The target is the addiction module antitoxin.

Target sequence: MAYAVFLKRTAKRELEELPRRAHDKIVDQLLSLRDHPQPAGADKLHGREGYRLQIGEYLVLYVISNRERTVEIVSVAHRKAVYR

Starting nanobody, numbered sequentially along the chain: QVQLQESGGGLVQPGSSLRLSCAASGFTLLFYNMHWVRQAPGKGPEWVSIILQLTGDTNYATSVKGRFSISRDNPSKTLYLQMNSLRPEDSAVYYCARSDLQDEDTYPRLPFDYRGQGTQVTVSS

Modelled complex:
């Protein structure tokens, strides 16, 4: 009953730019979405499709398709960059 | 620059084992679906195996299932294909290839962003 987890091209670039420790922490959390695509800390976005998950100082935006059993990681950004 | 370079091919007898390597540069191996494909003379490309981005789940063509094993080492950016119980019909040029769901969503087809120059595997008595 696992979900396939995929990164959008933009999310791949953003992850590659992160400090190693943040990169590894976020990757570990993304892998857990395979079995638990809506963890307790995930907020459903208002007015648009998808979910937001805060991991340290970073926000991860992702979309779930229950029909296709996929999780697509849309973006990874520092939370301060998102609110400016 | 994205580059893939295959190595480890050779001439072997039936029943032998061979391990192919694929050195990747210019991208994070963990973030892409990686494939092995092969092409025998006069034939079209044949998909062999995939390892999925992130999860590392694998799948194989029916003709090699149980004999071949795909793996990766993300720190060294190296993809492997362990080939056991080789048969003459496994003779081909073997390529590693990269794919991305956003650019290509076909499984188990031949979807490539990039592929290497190939390495020759010849299995003959």
């Amino acid at each position: 009953m696992a979900y396939a987890v995929f990164l959008k091209r933009t999310a791949k670039r953003e992850l590659e730019e992160l400090p190693r420790r943040a990169h590894d922490k976020i990757v570990d959390q993304l892998l857990s979405l395979r079995d638990h695509p809506q963890p307790a800390g995930a907020d459903k976005l208002h007015g648009r499709e998808g979910y937001r998950l805060q991991i340290g100082e970073y926000l991860v935006l992702y979309v779930i398709s229950n029909r296709e059993r996929t999780v697509e990681i849309v973006s990874v950004a520092h939370r301060k960059a998102v609110y400016r | 620059q994205v580059q893939l370079q295959e190595s480890g091919g050779g001439l072997v007898q039936p029943g032998s084992s061979l391990r192919l390597s694929c050195a990747a540069s210019g991208f994070t191996l963990l973030f892409y679906n990686m494939h092995w494909v092969r092409q025998a003379p006069g034939k079209g490309p044949e998909w062999v195996s995939i390892i999925l981005q992130l999860t590392g789940d694998t799948n194989y063509a029916t003709s090699v299932k149980g004999r071949f094993s795909i793996s990766r080492d993300n720190p060294s950016k190296t993809l492997y294909l362990q080939m056991n119980s080789l048969r003459p019909e496994d003779s081909a040029v073997y390529y590693c290839a990269r794919s991305d769901l956003q650019d290509e969503d076909t499984y188990p087809r031949l979807p490539f962003d990039y592929r290497g120059q190939g390495t020759q595997v010849t299995v003959s008595s």

All structures and binding outcomes here are computed predictions, and none has been measured in the lab.

All told, the D100I mutant is predicted to bind the target more weakly than the starting design. Asp100, in the binder's CDR3, forms a salt bridge with the target's Lys12. Isoleucine has no charge to offer that lysine, which may be why the mutant gets no reliable pose. The starting design remains the incumbent.

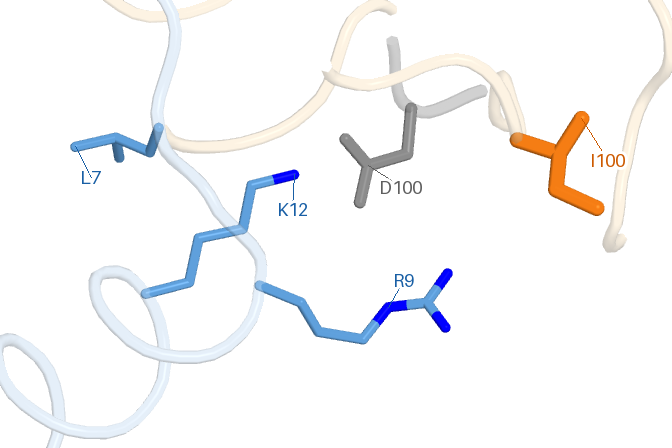
D100I laid onto the earlier design's pose, with the old side chain gray, the new one orange, and target residues Leu7, Arg9 and Lys12 blue. Throughout, dashed lines are the polar contacts of just the one model drawn; the text follows the consensus of the predictions, so the two can differ.

As a variant of the incumbent, F31Y is a far stronger predicted binder. Phe31 in CDR1 lies against the target's Leu7, Lys12, Leu15, Glu16, His23 and Val27, with a backbone hydrogen bond to Lys12. Tyrosine keeps most of this, gives up Val27, and now hydrogen bonds to His23. The likely gain is that the ring still fills the site while its hydroxyl gives the histidine a polar partner. F31Y is carried forward.

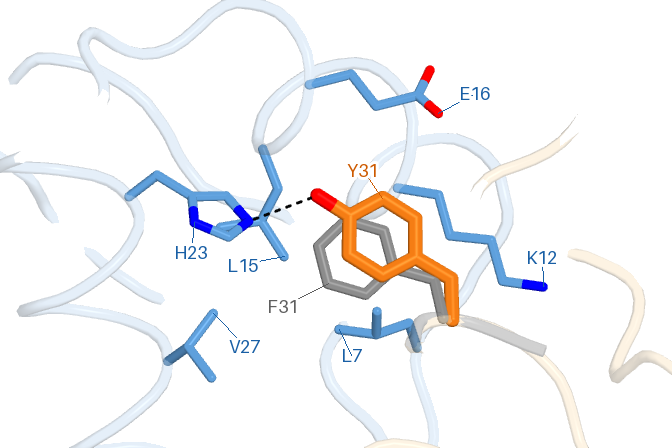
F31Y among target residues Leu7, Lys12, Leu15, Glu16, His23 and Val27.

Try L101Y, and binding to the target rises, per the model. Leu101 in CDR3 touches the target's Phe6 and Glu72, whereas Tyr101 touches only Phe6. An aromatic partner may suit that phenyl ring, though the contacts alone don't explain the gain. This swap is kept too.

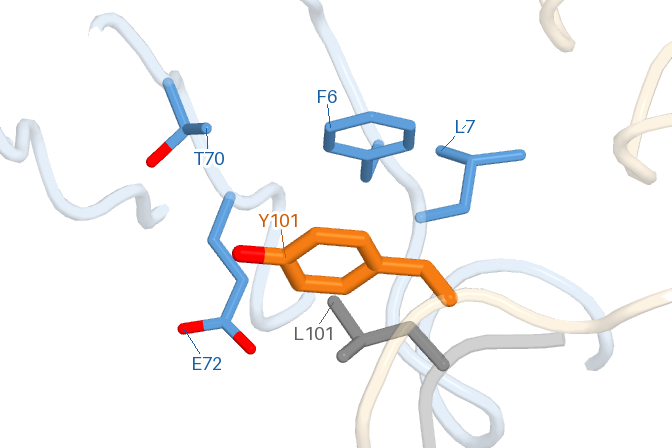
L101Y with target residues Phe6, Leu7, Thr70 and Glu72.

Assessed for binding, the Q102P mutant is predicted to hold the target more strongly than the incumbent. Gln102 in CDR3 has no consistent partner, but proline rests against the target's Phe6, while the binder's Tyr101 loses its contact with that ring. Proline offers a compact nonpolar face and restricts the backbone, and either could help. The incumbent becomes F31Y/L101Y/Q102P.

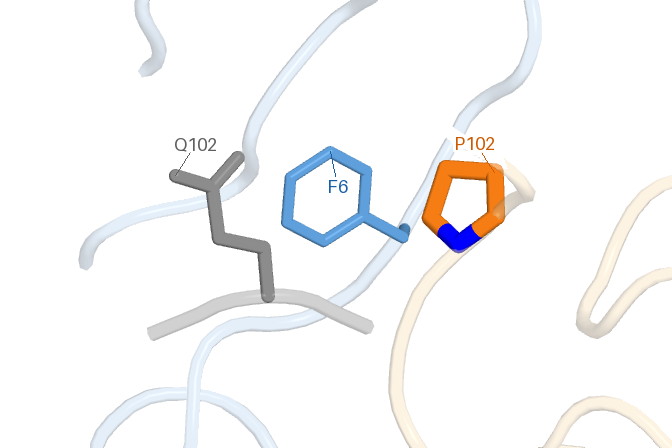
Q102P beside the target's Phe6, with the old binder laid onto the new pose.

Overall, the D100E mutant is expected to bind more weakly than the incumbent. The longer glutamate keeps the salt bridge to the target's Lys12 and adds one to Arg9, and the binder's Tyr101 regains the target's Phe6. On paper that looks like an improvement, so the contacts don't account for the loss. Perhaps the more flexible side chain costs more to hold in place than an extra ion pair repays.

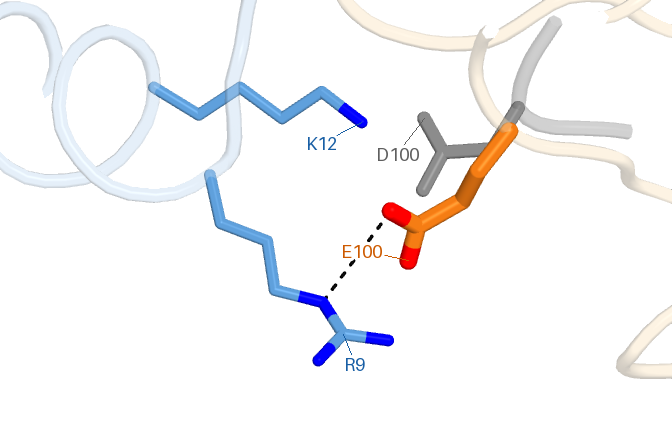
D100E with target residues Arg9 and Lys12.

Set against the incumbent, Y31V is a far weaker binder in the prediction. The binder's Tyr31 spans the target's Leu7, Lys12, Leu15 and Glu16 and hydrogen bonds to His23. With valine, the model cannot place the nanobody with confidence. A short, branched side chain probably cannot cover the same surface, and it has no hydroxyl for the histidine.

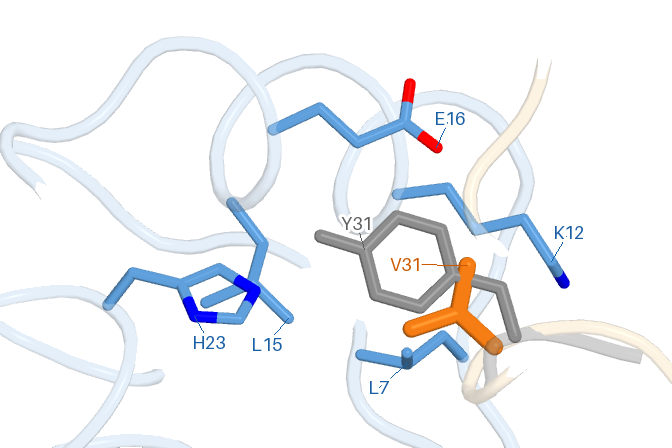
Y31V with target residues Leu7, Lys12, Leu15, Glu16 and His23.

Try Y31D, and modelled binding drops sharply. No dependable pose emerges here either. Aspartate removes the ring and would put a negative charge near the target's Leu7, Leu15 and Glu16, where nonpolar and acidic neighbours are unlikely to make up for the water it sheds.

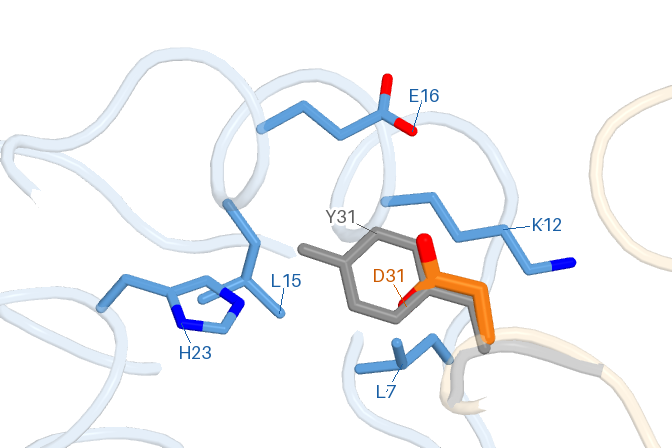
Y31D laid onto the earlier design's pose, with target residues Leu7, Lys12, Leu15, Glu16 and His23.

When the L54Y mutant is assessed, its predicted binding is far below the incumbent's. Leu54 in CDR2 sits against Val5 and Leu7, nonpolar residues on a target strand. The mutant has no trustworthy pose to inspect, but a rigid ring with a polar tip may simply be too much for a space that accommodates leucine.

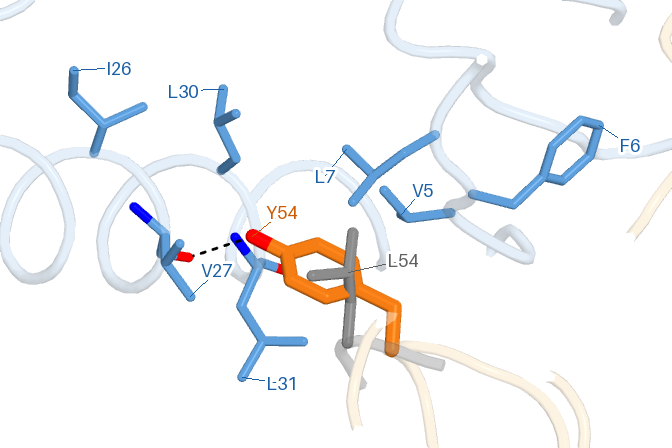
L54Y with target residues including Val5, Leu7, Val27, Leu30 and Leu31.

All told, the L30F mutant binds more weakly in the model. The binder's Leu30, in CDR1, contacts the target's Val27, and so does phenylalanine. Elsewhere, the binder's Tyr101 picks up the target's Phe6 and Glu72, while the binder's Asp57 stops packing against the target's Arg34. The larger ring finds no new partner and may shift how the nanobody sits.

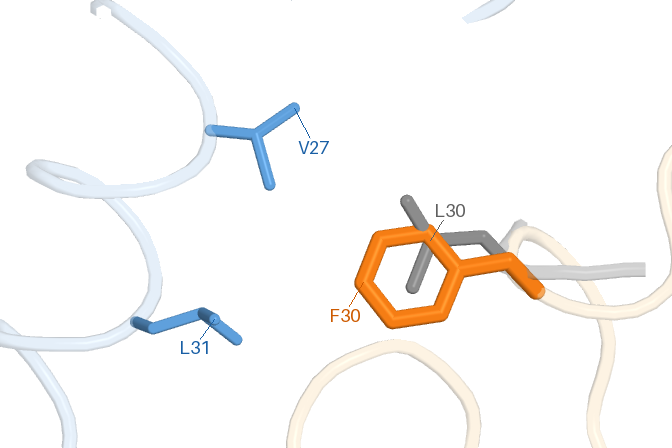
The binder's L30F swap beside target residues Val27 and Leu31.

As a variant of the present incumbent, D100I is a far weaker predicted binder. The salt bridge from the binder's Asp100 to the target's Lys12 disappears, and isoleucine makes no lasting contact in its place. The swaps adopted since D100I was first tried apparently do not make that charge pair dispensable.

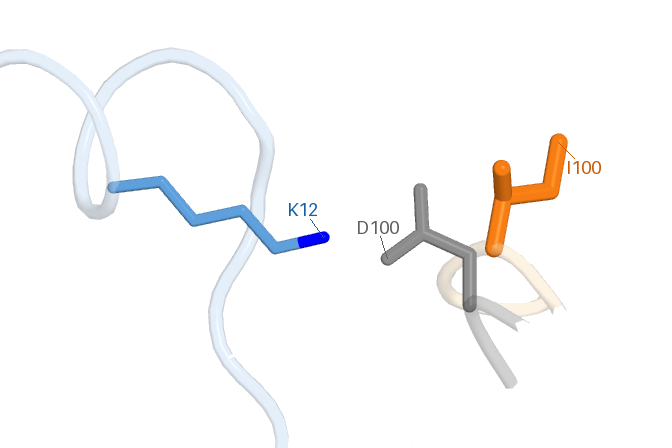
D100I beside the target's Lys12.

With T55K, binding falls steeply, per the model. Thr55 in CDR2 nestles against the target's Val5 and Arg34. Lysine still touches Arg34 but loses Val5, and it brings its positive charge close to the arginine's. The binder's Asp57 also loses its packing on Arg34. Repulsion and bulk plausibly outweigh what the binder gains elsewhere, namely a Tyr31 backbone hydrogen bond to the target's Lys12 and a Tyr101 contact with the target's Phe6.

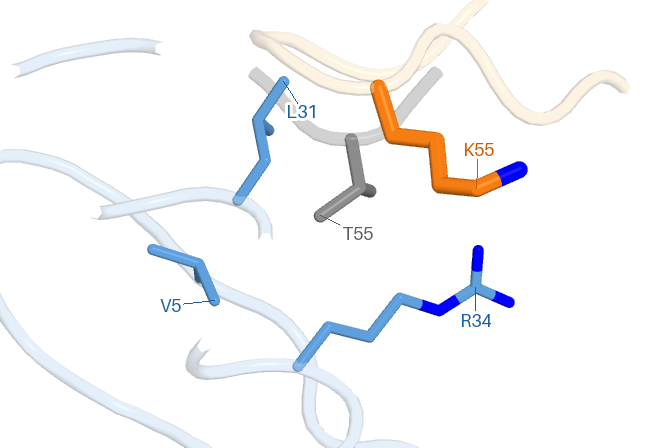
T55K with target residues Val5, Leu31 and Arg34.

Assessed for binding, the Y31F reversion is predicted to be weaker than the incumbent. Phenylalanine recovers packing on the target's His23 and Val27 and the backbone hydrogen bond to Lys12, but it cannot hydrogen bond to His23. Packing between the binder's Asp57 and the target's Arg34 goes as well. Tyrosine now beats phenylalanine in two backgrounds, which suggests that the hydroxyl is worth more than the wider contact.

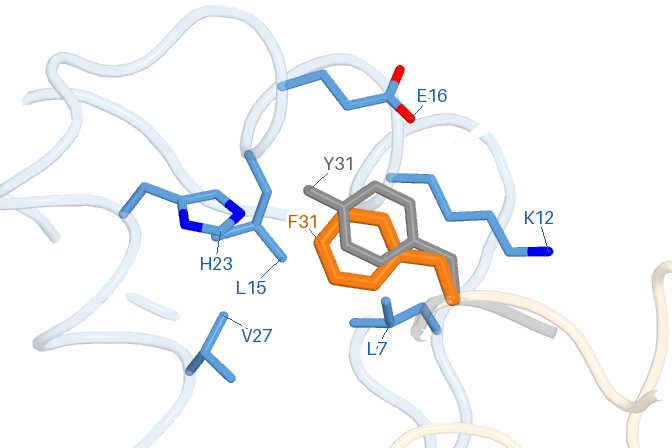
Y31F among target residues Leu7, Lys12, Leu15, Glu16, His23 and Val27.

On balance, the T55Q mutant is computed to bind more weakly. Glutamine keeps threonine's contact with the target's Arg34 and loses Val5. The knock-on changes in the binder match those with lysine: Asp57 loses its packing, while Tyr31 and Tyr101 gain the same contacts. Since glutamine is neutral, charge is probably only part of the trouble at this position, and length may matter too.

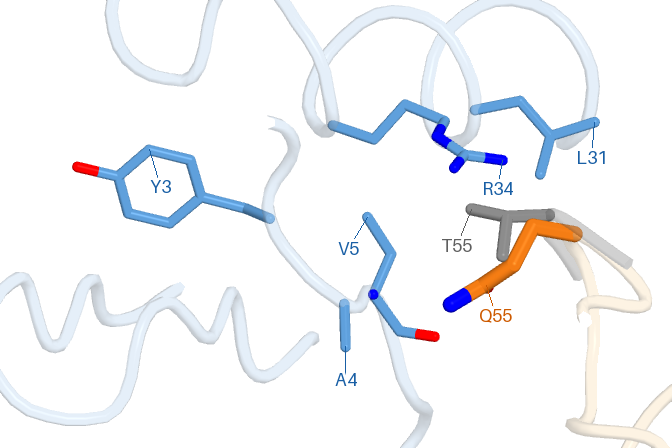
T55Q with target residues Tyr3, Ala4, Val5, Leu31 and Arg34.

Compared with the incumbent, L30R is a weaker predicted binder. The binder's Leu30 rests on the target's Val27, whereas arginine only grazes Val27 and neighbouring Leu31. This nonpolar stretch of target helix seems better served by a medium aliphatic side chain than by a long charged one or the ring tried earlier.

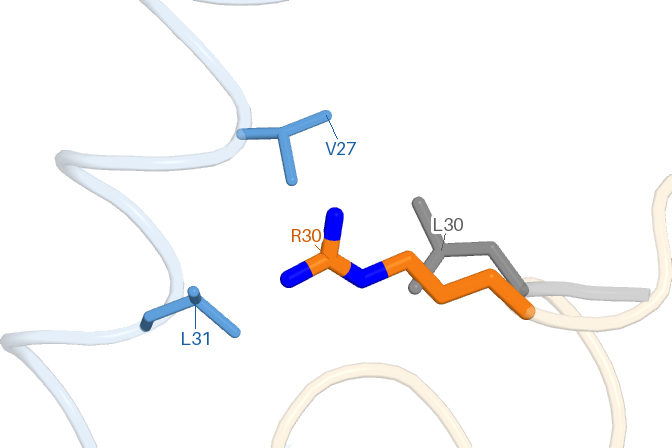
The binder's L30R swap beside target residues Val27 and Leu31.

Try T55I, and predicted binding drops a long way. Isoleucine retains the target's Val5 and Arg34 and adds Ala4, and the binder's Tyr31 gains its backbone hydrogen bond to the target's Lys12. Once again, though, the binder's Asp57 no longer packs against Arg34. Lysine, glutamine and isoleucine are all larger than threonine and all lack its hydroxyl, so the site may need something small and polar.

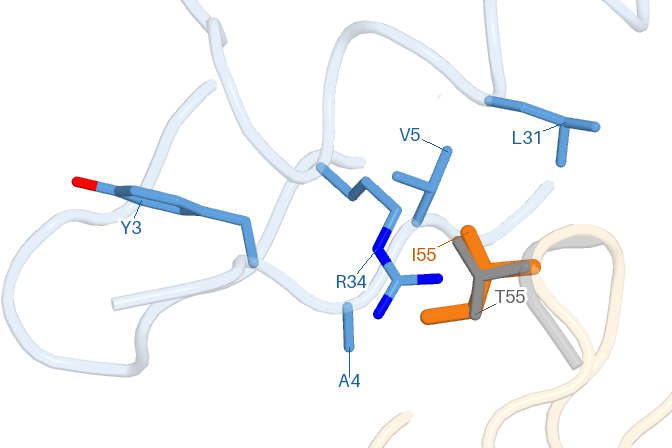
T55I with target residues Tyr3, Ala4, Val5, Leu31 and Arg34.

When Y31L is assessed, the mutant is expected to bind much less strongly than the incumbent. No convincing pose replaces the one in which tyrosine lies across the target's Leu7, Lys12, Leu15 and Glu16 and reaches His23. Leucine is sizeable and hydrophobic, so those qualities alone appear insufficient without the flat ring and its hydroxyl.

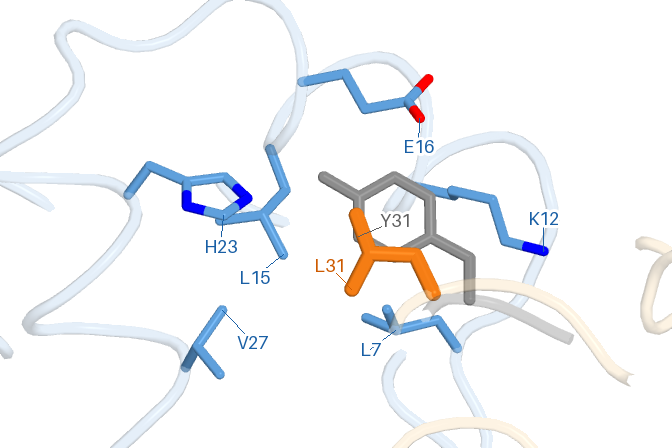
Y31L among target residues Leu7, Lys12, Leu15, Glu16, His23 and Val27.

All told, the D100Y mutant binds far more weakly in the model. Tyrosine forfeits aspartate's salt bridge to the target's Lys12 and finds no stable contact of its own. Aromatic rings can pair with lysine through a cation-pi interaction, but there is no sign of that here.

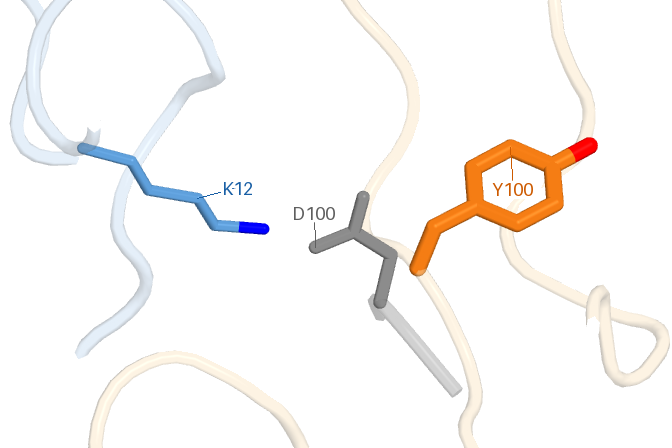
D100Y beside the target's Lys12.

As a variant of the incumbent, Q53Y is predicted to be a much weaker binder. Gln53 in CDR2 leans on the target's Phe6 and hydrogen bonds to the backbone of Leu7. With tyrosine, the nanobody's placement becomes uncertain. A hydrogen bond to a strand's backbone needs a particular reach and angle, which the bulky ring probably cannot reproduce.

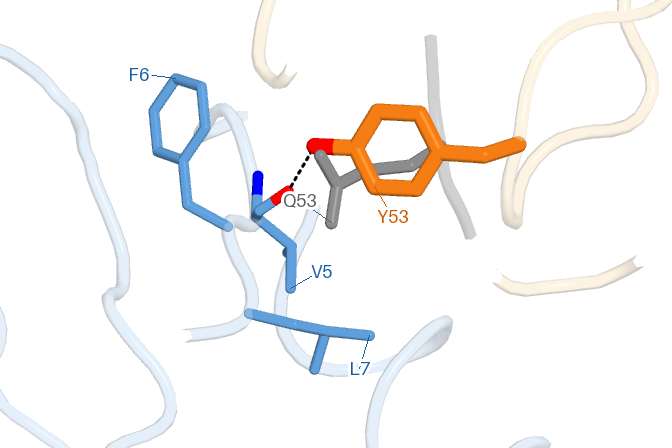
Q53Y with target residues Val5, Phe6 and Leu7.

With L54F, modelled binding falls sharply. Phenylalanine keeps leucine's contacts with the target's Val5 and Leu7 and extends to the target's Val27, Leu30 and Leu31. In the binder, Tyr31 gains its backbone hydrogen bond and Asp57 loses its packing. The longer contact list doesn't explain the drop, but since tyrosine also fares badly here, an aromatic ring may crowd the site.

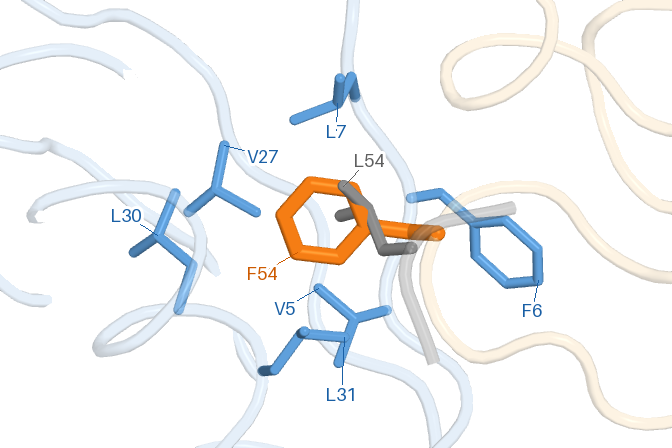
L54F with target residues Val5, Phe6, Leu7, Val27, Leu30 and Leu31.

The best design overall is F31Y/L101Y/Q102P. It is predicted to bind far more strongly than the starting nanobody, with moderate confidence in the modelled interface.

Its sequence: QVQLQESGGGLVQPGSSLRLSCAASGFTLLYYNMHWVRQAPGKGPEWVSIILQLTGDTNYATSVKGRFSISRDNPSKTLYLQMNSLRPEDSAVYYCARSDYPDEDTYPRLPFDYRGQGTQVTVSS

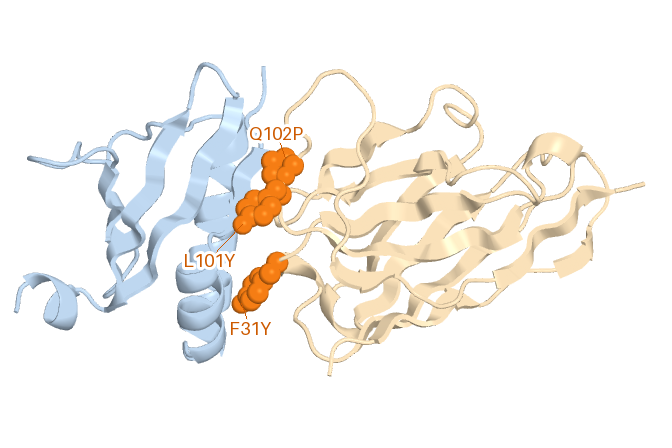
The whole final complex, with the target pale blue, the binder pale orange and the F31Y/L101Y/Q102P side chains as orange spheres.

For this target, the predictions favor an aromatic anchor at binder position 31, preferably tyrosine, covering the target's Leu7, Lys12, Leu15 and Glu16 and hydrogen bonding to His23. Beside it, leucine is preferred at position 30 against the target's Val27. In CDR3, they favor the short acidic Asp100 for the target's Lys12 and Pro102 for its Phe6. Tyr101 helps when introduced, though it has no steady target contact in the final design.

In CDR2, the predictions favor Gln53 for the backbone of the target's Leu7, aliphatic Leu54 for its Val5 and Leu7, and small, polar Thr55 by its Val5 and Arg34. The binder's Thr28, Tyr32 and Asp57 meet the target's Glu16, Lys12 and Arg34 respectively, but no mutant tests them.

Going by the model, avoid nonaromatic side chains at binder position 31, rings at 53 and 54, phenylalanine or arginine at 30, larger or positive side chains at 55, and removing or lengthening the acid at 100. Be wary of choosing a swap just because it touches more of the target, since D100E, T55I and L54F all do, and all are predicted to bind more weakly.